# Design review: a nanobody against PHLDB1

Target, from human Pleckstrin homology-like domain family B member 1 (PHLDB1): SKVCRGYLVKMGGKIKSWKKRWFVFDRLKRTLSYYVDKHETKLKGVIYFQAIEEVYYDHLRSAAKKRFFRFTMVTESPNPALTFCVKTHDRLYYMVAPSAEAMRIWMDVIVTGAE

Starting nanobody: EVQLVESGGGLVQPGGSLRLSCAASGFDFDLYWMSWVRQAPGKGLEWIGRIFVQGSTQYNPSLKSLVTISRDNSKNTLYLQMNSLRAEDTATYYCATANQFIRNPKTGETTWYMDVWGQGTTVTVSS

Co-folded model of the target and the binder:
């Protein structure tokens, strides 16, 4: 089984700003947890695999309009090309990976975990 | 411009093998989930399989023994290897990007949306 750990930048829940969080994906526990930092002493949230309803990216923007509309948190991201989204019943999470390779790893593990 | 172009189709005898290619351009190929889909004459679309960014694959169970999907990120190319071909494998074969995974939380059923499609390449299996 596989555990994946690392920092991702995410949009905050109560205060809407981009925050760095230490994420821990655990396939055996079936959770994606995030903490204030890598010491894992202050848990900020847990996303259970069965709560994940959608995982997506829209870098290619195949929607009817060109590029602008406004509005999505992806377009306000500090790095839109490295941003992906995870939706649960209660919340839409926007996450920015530190590199293309990290993004590849995180999206793959999250989707395969949720399936 | 984002573009996918399939190639490698043609006439093949029953029992034969064929490898299809899908050349991608206009986007960072190695960040994207990719899929193969086919459509037999007069039939609806049939999903063949998908390949994840790190290379793991999932297949339609009815086709799993006949197909292998691979990718070469250095060439921006997706491949579909087909073996032991039968007349019912005659179809137009498409590659596509997948951009959204949806799971019904009550039933567990999954759906994938595919947003960029190629024009397709035709495979005919006939003696």
């Amino acid at each position: 089984s596989k555990v994946c750990r690392g920092y991702l930048v995410k949009m905050g829940g109560k205060i809407k700003s981009w925050k760095k969080r230490w994420f821990v994906f655990d396939r055996l526990k079936r959770t994606l947890s995030y903490y204030v930092d890598k010491h894992e002493t202050k848990l900020k949230g847990v996303i259970y695999f069965q709560a994940i309803e959608e995982v997506y990216y829209d870098h290619l923007r195949s929607a009817a309009k060109k590029r602008f509309f406004r509005f999505t948190m992806v377009t306000e991201s500090p790095n839109p090309a490295l941003t992906f989204c995870v939706k649960t019943h209660d919340r839409l999470y926007y996450m920015v990976a530190p590199s293309a390779e990290a993004m590849r790893i995180w999206m793959d593990v999250i989707v395969t975990g949720a399936e | 411009e984002v573009q996918l172009v399939e190639s490698g189709g043609g006439l093949v005898q029953p029992g034969g093998s064929l490898r299809l290619s899908c050349a991608a351009s206009g986007f960072d190929f190695d960040l994207y989930w990719m899929s193969w889909v086919r459509q037999a004459p007069g039939k609806g679309l049939e999903w063949i399989g998908r390949i994840f960014v790190q290379g793991s694959t999932q297949y339609n169970p009815s086709l799993k023994s006949l197909v292998t999907i691979s990718r070469d990120n250095s060439k921006n190319t997706l491949y579909l290897q087909m073996n032991s071909l039968r007349a019912e494998d005659t179809a137009t074969y498409y590659c596509a990007t997948a951009n959204q995974f949806i799971r019904n939380p009550k039933t567990g059923e999954t759906t994938w949306y595919m947003d960029v499609w190629g024009q397709g390449t035709t495979v005919t299996v006939s003696s």

The site spanned a target strand (Glu53 to Tyr56), the following loop (Tyr57 to Leu60) and a helical face running from Ala100 toward Glu115. The binder's CDR3 paired with the strand, CDR2 lay against the helix, and CDR1 bridged helix and loop.

All structures and outcomes were computed rather than measured, so every effect on binding is a prediction. Numbering is sequential along each chain, not by an antibody scheme, and mutations always refer to the binder.

## 1. Ala98→Leu / Gln100→Val

Ala98→Leu / Gln100→Val in CDR3 left predicted binding essentially unchanged, and the start remained the running best. Leu98 lost alanine's backbone hydrogen bond to target Tyr57. Val100 still lay against target Tyr56 but could not replace glutamine's hydrogen bond to target Glu54. New contacts elsewhere, including binder Tyr113 against target Phe68, may have offset these losses.

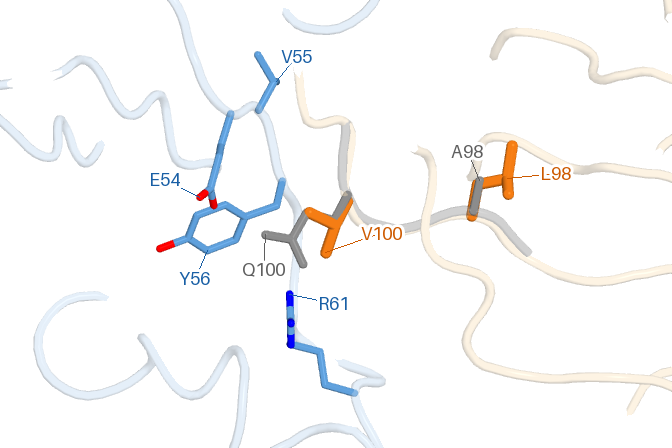
Ala98→Leu / Gln100→Val, with old side chains in gray, new ones in orange, and target Glu54, Val55, Tyr56 and Arg61 in blue. The close-ups each come from a single predicted structure, whose polar contacts are dashed; only those that persist from model to model count as bonds in the text.

## 2. Gln54→His / Asn99→Leu

Gln54→His / Asn99→Leu scored far below the running best. In CDR2, Gln54 had rested against target Ile105 and Asp108; in CDR3, Asn99 had paired with the backbone of target Tyr57. The variant could not be placed reliably on the target, leaving the cause unresolved.

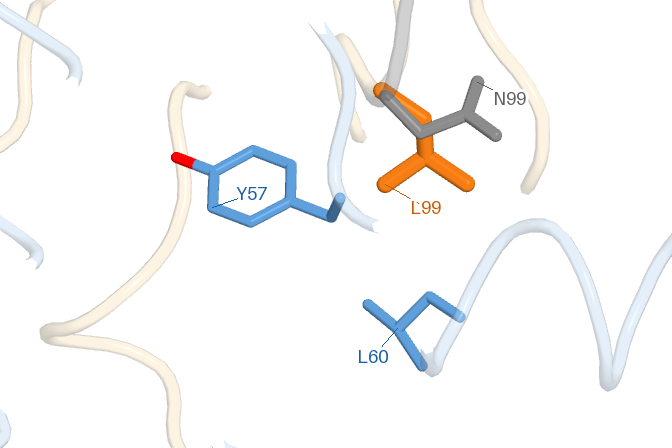
Asn99→Leu with target Tyr57 and Leu60.

## 3. Tyr32→Lys / Asn99→Gln

With Tyr32→Lys / Asn99→Gln, predicted binding was reduced, and neither mutation was kept. Lys32 in CDR1 preserved contact with target Tyr57 and a hydrogen bond to target His59, but lost the ring's packing against target His59 and Leu60. Gln99 touched that leucine but gave up the backbone pairing with target Tyr57. Either loss could have loosened the hold on this loop.

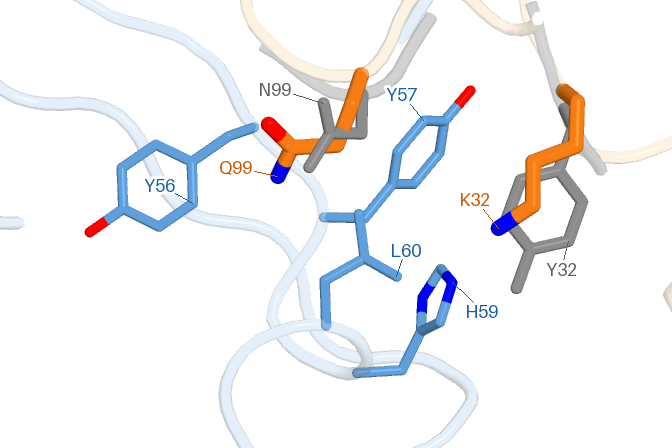
Tyr32→Lys / Asn99→Gln with target Tyr56, Tyr57, His59 and Leu60.

## 4. Val53→Thr / Asn99→Arg

Val53→Thr / Asn99→Arg greatly improved predicted binding and became the running best. Threonine is about valine's size but carries a hydroxyl. In CDR2, it retained the old contacts and added hydrogen bonds to target Asp108 and the backbone of target Arg104. Arg99 kept the backbone pairing with target Tyr57 and exchanged packing for a further hydrogen bond to that backbone. Better-satisfied polar groups plausibly explain the gain, though neither mutation was tested alone.

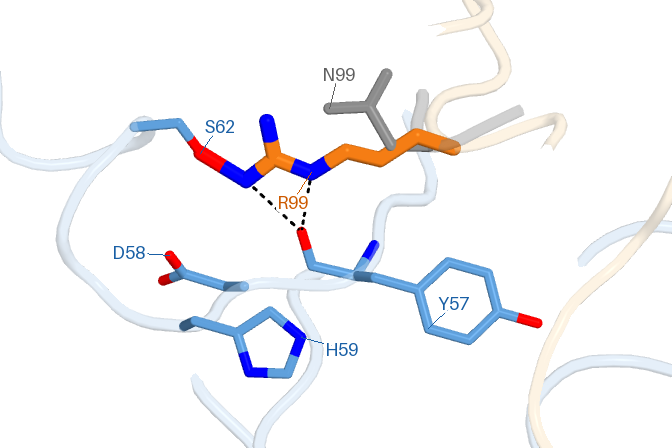
Asn99→Arg with target Tyr57, Asp58, His59 and Ser62.

## 5. Phe52→Arg / Gln58→Tyr / Gln100→Met

Phe52→Arg / Gln58→Tyr / Gln100→Met sharply reduced predicted binding and was dropped. Phe52 in CDR2 had covered target Asp108, Val111 and Thr112, while binder Gln58 and Gln100 had hydrogen-bonded to target Glu115 and Glu54, respectively. No dependable complex emerged, so removal of the ring from the helix is only one possible cause.

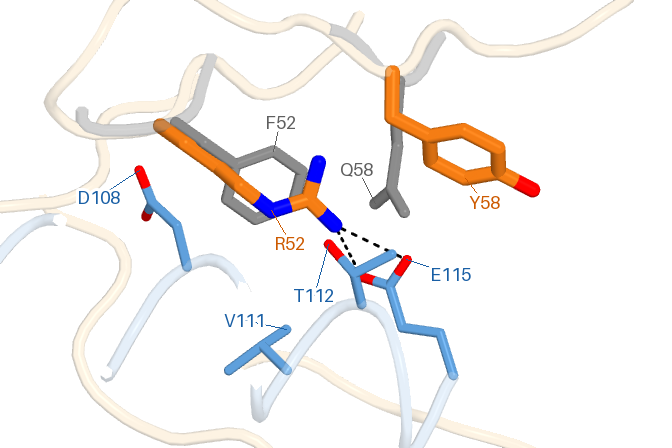
Phe52→Arg / Gln58→Tyr with target Asp108, Val111, Thr112 and Glu115.

## 6. Trp33→Leu / Phe52→His / Gln100→Arg

The variant carrying Trp33→Leu / Phe52→His / Gln100→Arg scored far below the running best. Trp33 in CDR1 had spanned target Val55, Tyr57, Met107 and Val111 and hydrogen-bonded to target Asp108. Shrinking it while making position 52 more polar may have removed much of the hydrophobic contact, but the new placement was too uncertain to confirm this.

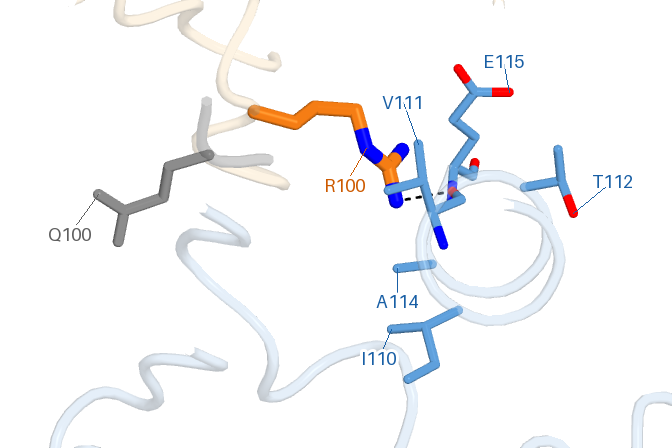
Gln100→Arg with target Val111, Thr112, Ala114 and Glu115, the old binder superimposed on the new pose.

## 7. Tyr32→Met / Gln100→Arg / Pro105→Lys

After Tyr32→Met / Gln100→Arg / Pro105→Lys, predicted binding was greatly reduced, and the running best stood. The binder shifted: position 100 left target Glu54 and Tyr56 for target Val111 and a salt bridge with target Glu115. Met32 lost contact with target Tyr57, and Lys105 only grazed target Glu53, where proline had rested. The new salt bridge apparently did not compensate for the disturbed strand and loop contacts.

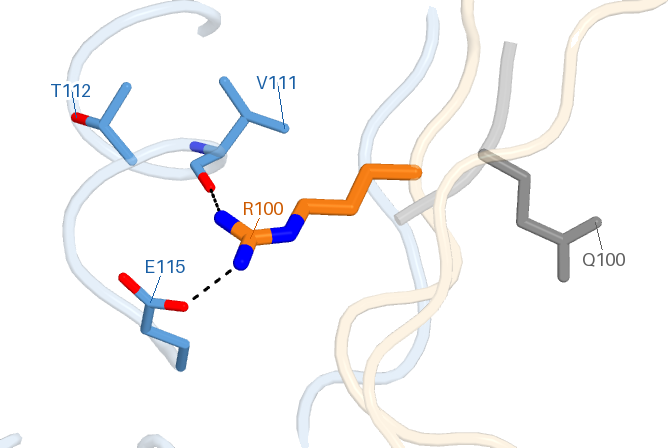
Gln100→Arg with target Val111, Thr112 and Glu115, the old binder superimposed on the new pose.

## 8. Arg103→His

Arg103→His alone scored far below the running best. This CDR3 arginine had paired its backbone with target Glu53 and hydrogen-bonded to the backbones of target Ile52 and Ala114. Histidine is probably too short to bridge the latter pair, although the variant gave no trustworthy arrangement to inspect.

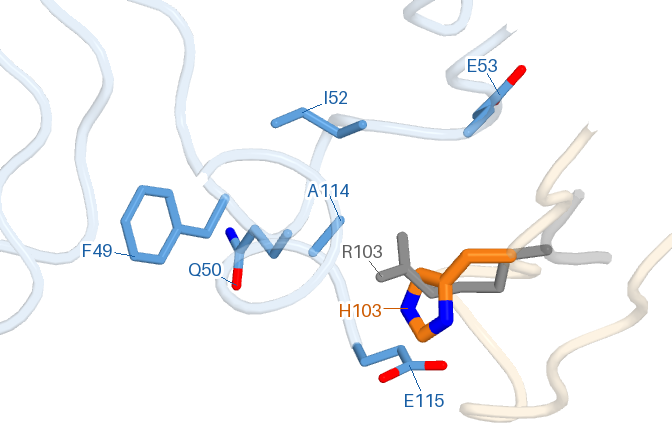
Arg103→His with target Phe49, Ile52, Glu53 and Ala114.

## 9. Gln58→Asn / Ala98→Asp / Gln100→Lys

Gln58→Asn / Ala98→Asp / Gln100→Lys improved predicted binding, and all three mutations entered the running best. Lys100 stayed against target Tyr56 and turned the hydrogen bond with target Glu54 into a salt bridge. Asn58 kept the bond to target Glu115, and Asp98, like the alanine before it, only brushed target Tyr57. The charge pair is the likeliest explanation, but it was not isolated.

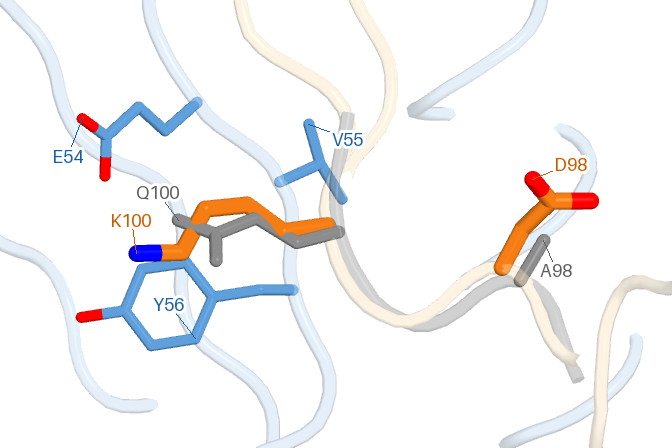
Ala98→Asp / Gln100→Lys with target Glu54, Val55 and Tyr56.

## 10. Phe52→Lys

With Phe52→Lys, predicted binding was severely reduced, so phenylalanine stayed. Its ring had lain over target Val111 and Thr112, and the lysine variant could not be positioned with any certainty. Despite the acidic residues nearby, a flexible positive side chain seemed a poor substitute for that flat surface.

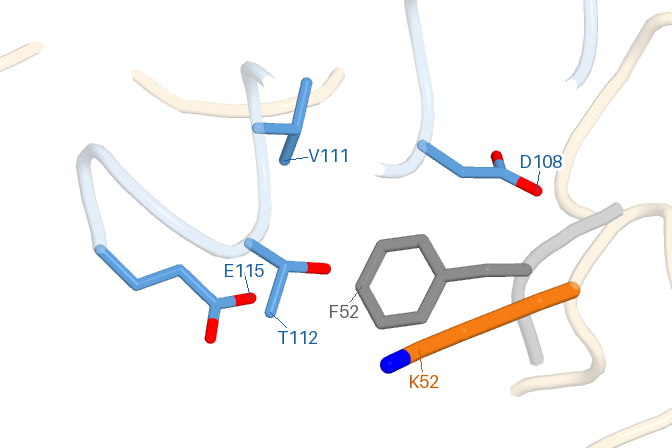
Phe52→Lys with target Asp108, Val111, Thr112 and Glu115.

## 11. Phe52→Tyr

Phe52→Tyr scored above the running best and replaced it. Tyrosine still covered target Val111 and Thr112, also touched target Asp108, and added a hydrogen bond to target Glu115. That glutamate gained a salt bridge with binder Arg50 and lost its bond to binder Asn58. The hydroxyl appeared to supply a polar partner without sacrificing the ring's packing.

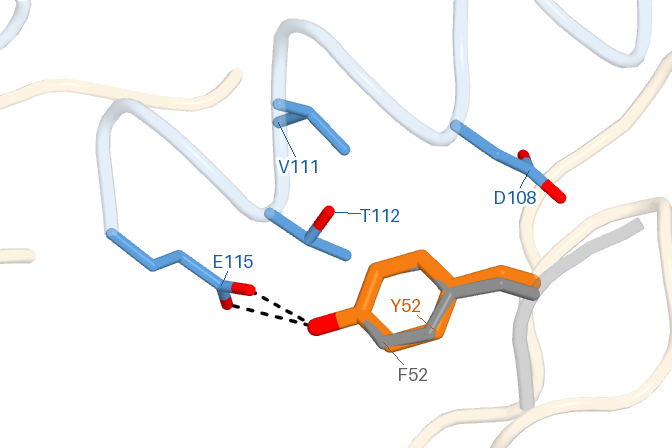
Phe52→Tyr with target Asp108, Val111, Thr112 and Glu115.

## 12. Trp33→Leu

On its own, Trp33→Leu greatly reduced predicted binding and was not kept. Tryptophan had lain against target Tyr57, Met107 and Val111 and hydrogen-bonded to target Asp108. Leucine made only glancing contact with target Asp108 and Val111, and binder Tyr52 also lost that valine. The indole's size and hydrogen-bond donor probably both mattered.

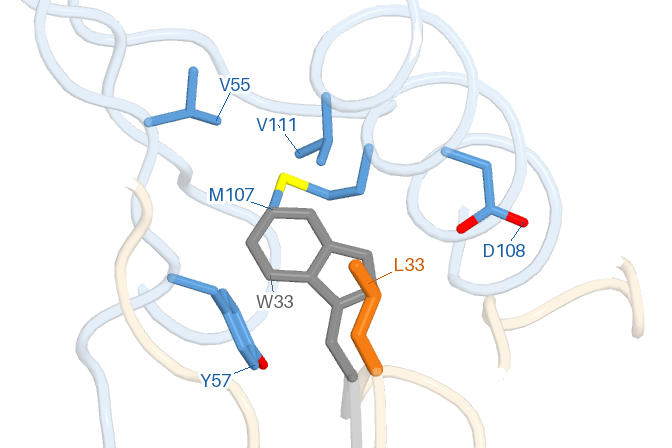
Trp33→Leu with target Val55, Tyr57, Met107, Asp108 and Val111.

## 13. Asp30→Glu / Leu31→Ile

Following Asp30→Glu / Leu31→Ile in CDR1, predicted binding was about unchanged, and the running best stood. Glu30 preserved the salt bridge with target Arg104 and added packing against it. Ile31 retained target His59 and Arg104 but no longer reached target Ala100 and Met103. This patch seemed tolerant of conservative changes.

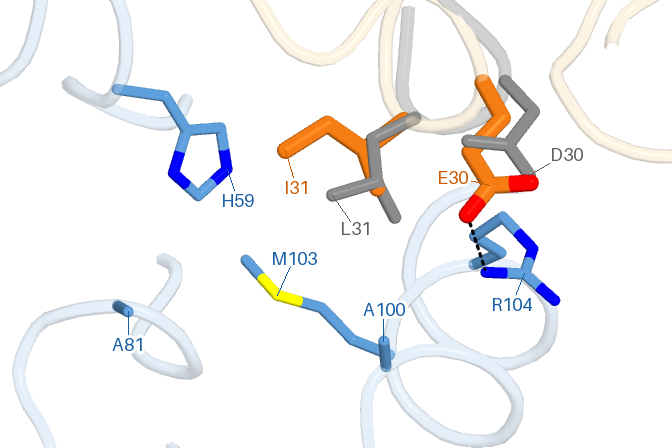
Asp30→Glu / Leu31→Ile with target His59, Ala100, Met103 and Arg104.

## 14. Thr53→Trp / Gln54→Met / Arg103→Tyr

Thr53→Trp / Gln54→Met / Arg103→Tyr scored far below the running best. Trp53 and Met54 touched more of the helix, but threonine's side-chain hydrogen bonds disappeared, and binder Leu31 lost its helix contacts. Tyr103 kept the backbone pairing with target Glu53 but none of arginine's bonds to target Phe49, Ile52 and Ala114. Extra bulk apparently could not replace these polar contacts, though each mutation's share is unknown.

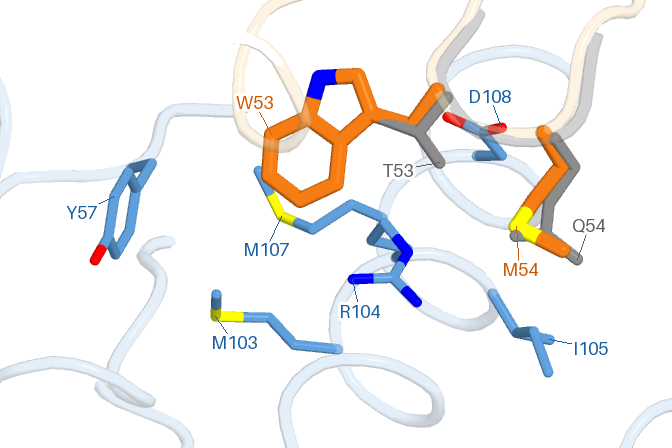
Thr53→Trp / Gln54→Met with target Tyr57, Met103, Arg104, Ile105, Met107 and Asp108.

## The resulting design

The overall best came from trial 11: EVQLVESGGGLVQPGGSLRLSCAASGFDFDLYWMSWVRQAPGKGLEWIGRIYTQGSTNYNPSLKSLVTISRDNSKNTLYLQMNSLRAEDTATYYCATDRKFIRNPKTGETTWYMDVWGQGTTVTVSS

It carried Phe52→Tyr / Val53→Thr / Gln58→Asn / Ala98→Asp / Asn99→Arg / Gln100→Lys and scored far above the start, with a confidently modeled interface.

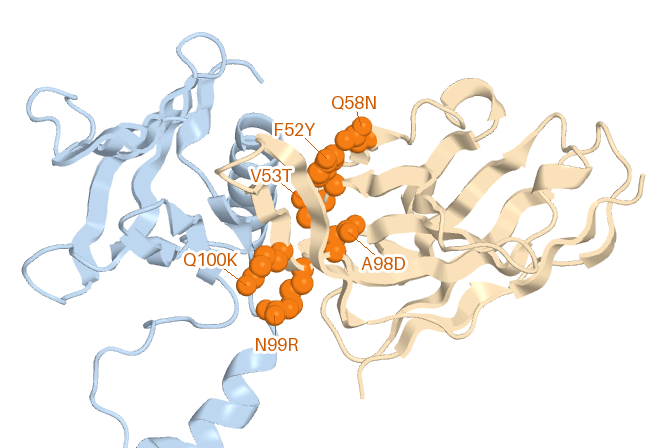
The whole final complex, with the target pale blue, the binder pale orange, and side chains that differ from the start as orange spheres.

## What the target wants

Against the target helix, the predictions favor tryptophan at binder position 33 and an aromatic ring at 52, preferably tyrosine, which also reaches target Glu115. Along the strand, they favor preserving CDR3's backbone pairing through Phe101, which was never varied, and Arg103, whose long side chain also bonds to target backbone.

With less certainty, they favor a small hydroxyl side chain at 53 facing target Asp108, lysine at 100 facing target Glu54, and arginine at 99. Each arrived with other mutations, and Arg99 was not among the final design's contacts. An acid at 30, facing target Arg104, and a branched hydrophobic residue at 31 allow some latitude.

The predictions argue most directly against leucine at 33, lysine at 52 and histidine at 103. Bulk at 53, leucine or glutamine at 99, and arginine at 100 also warrant caution, although they were tested only in combinations.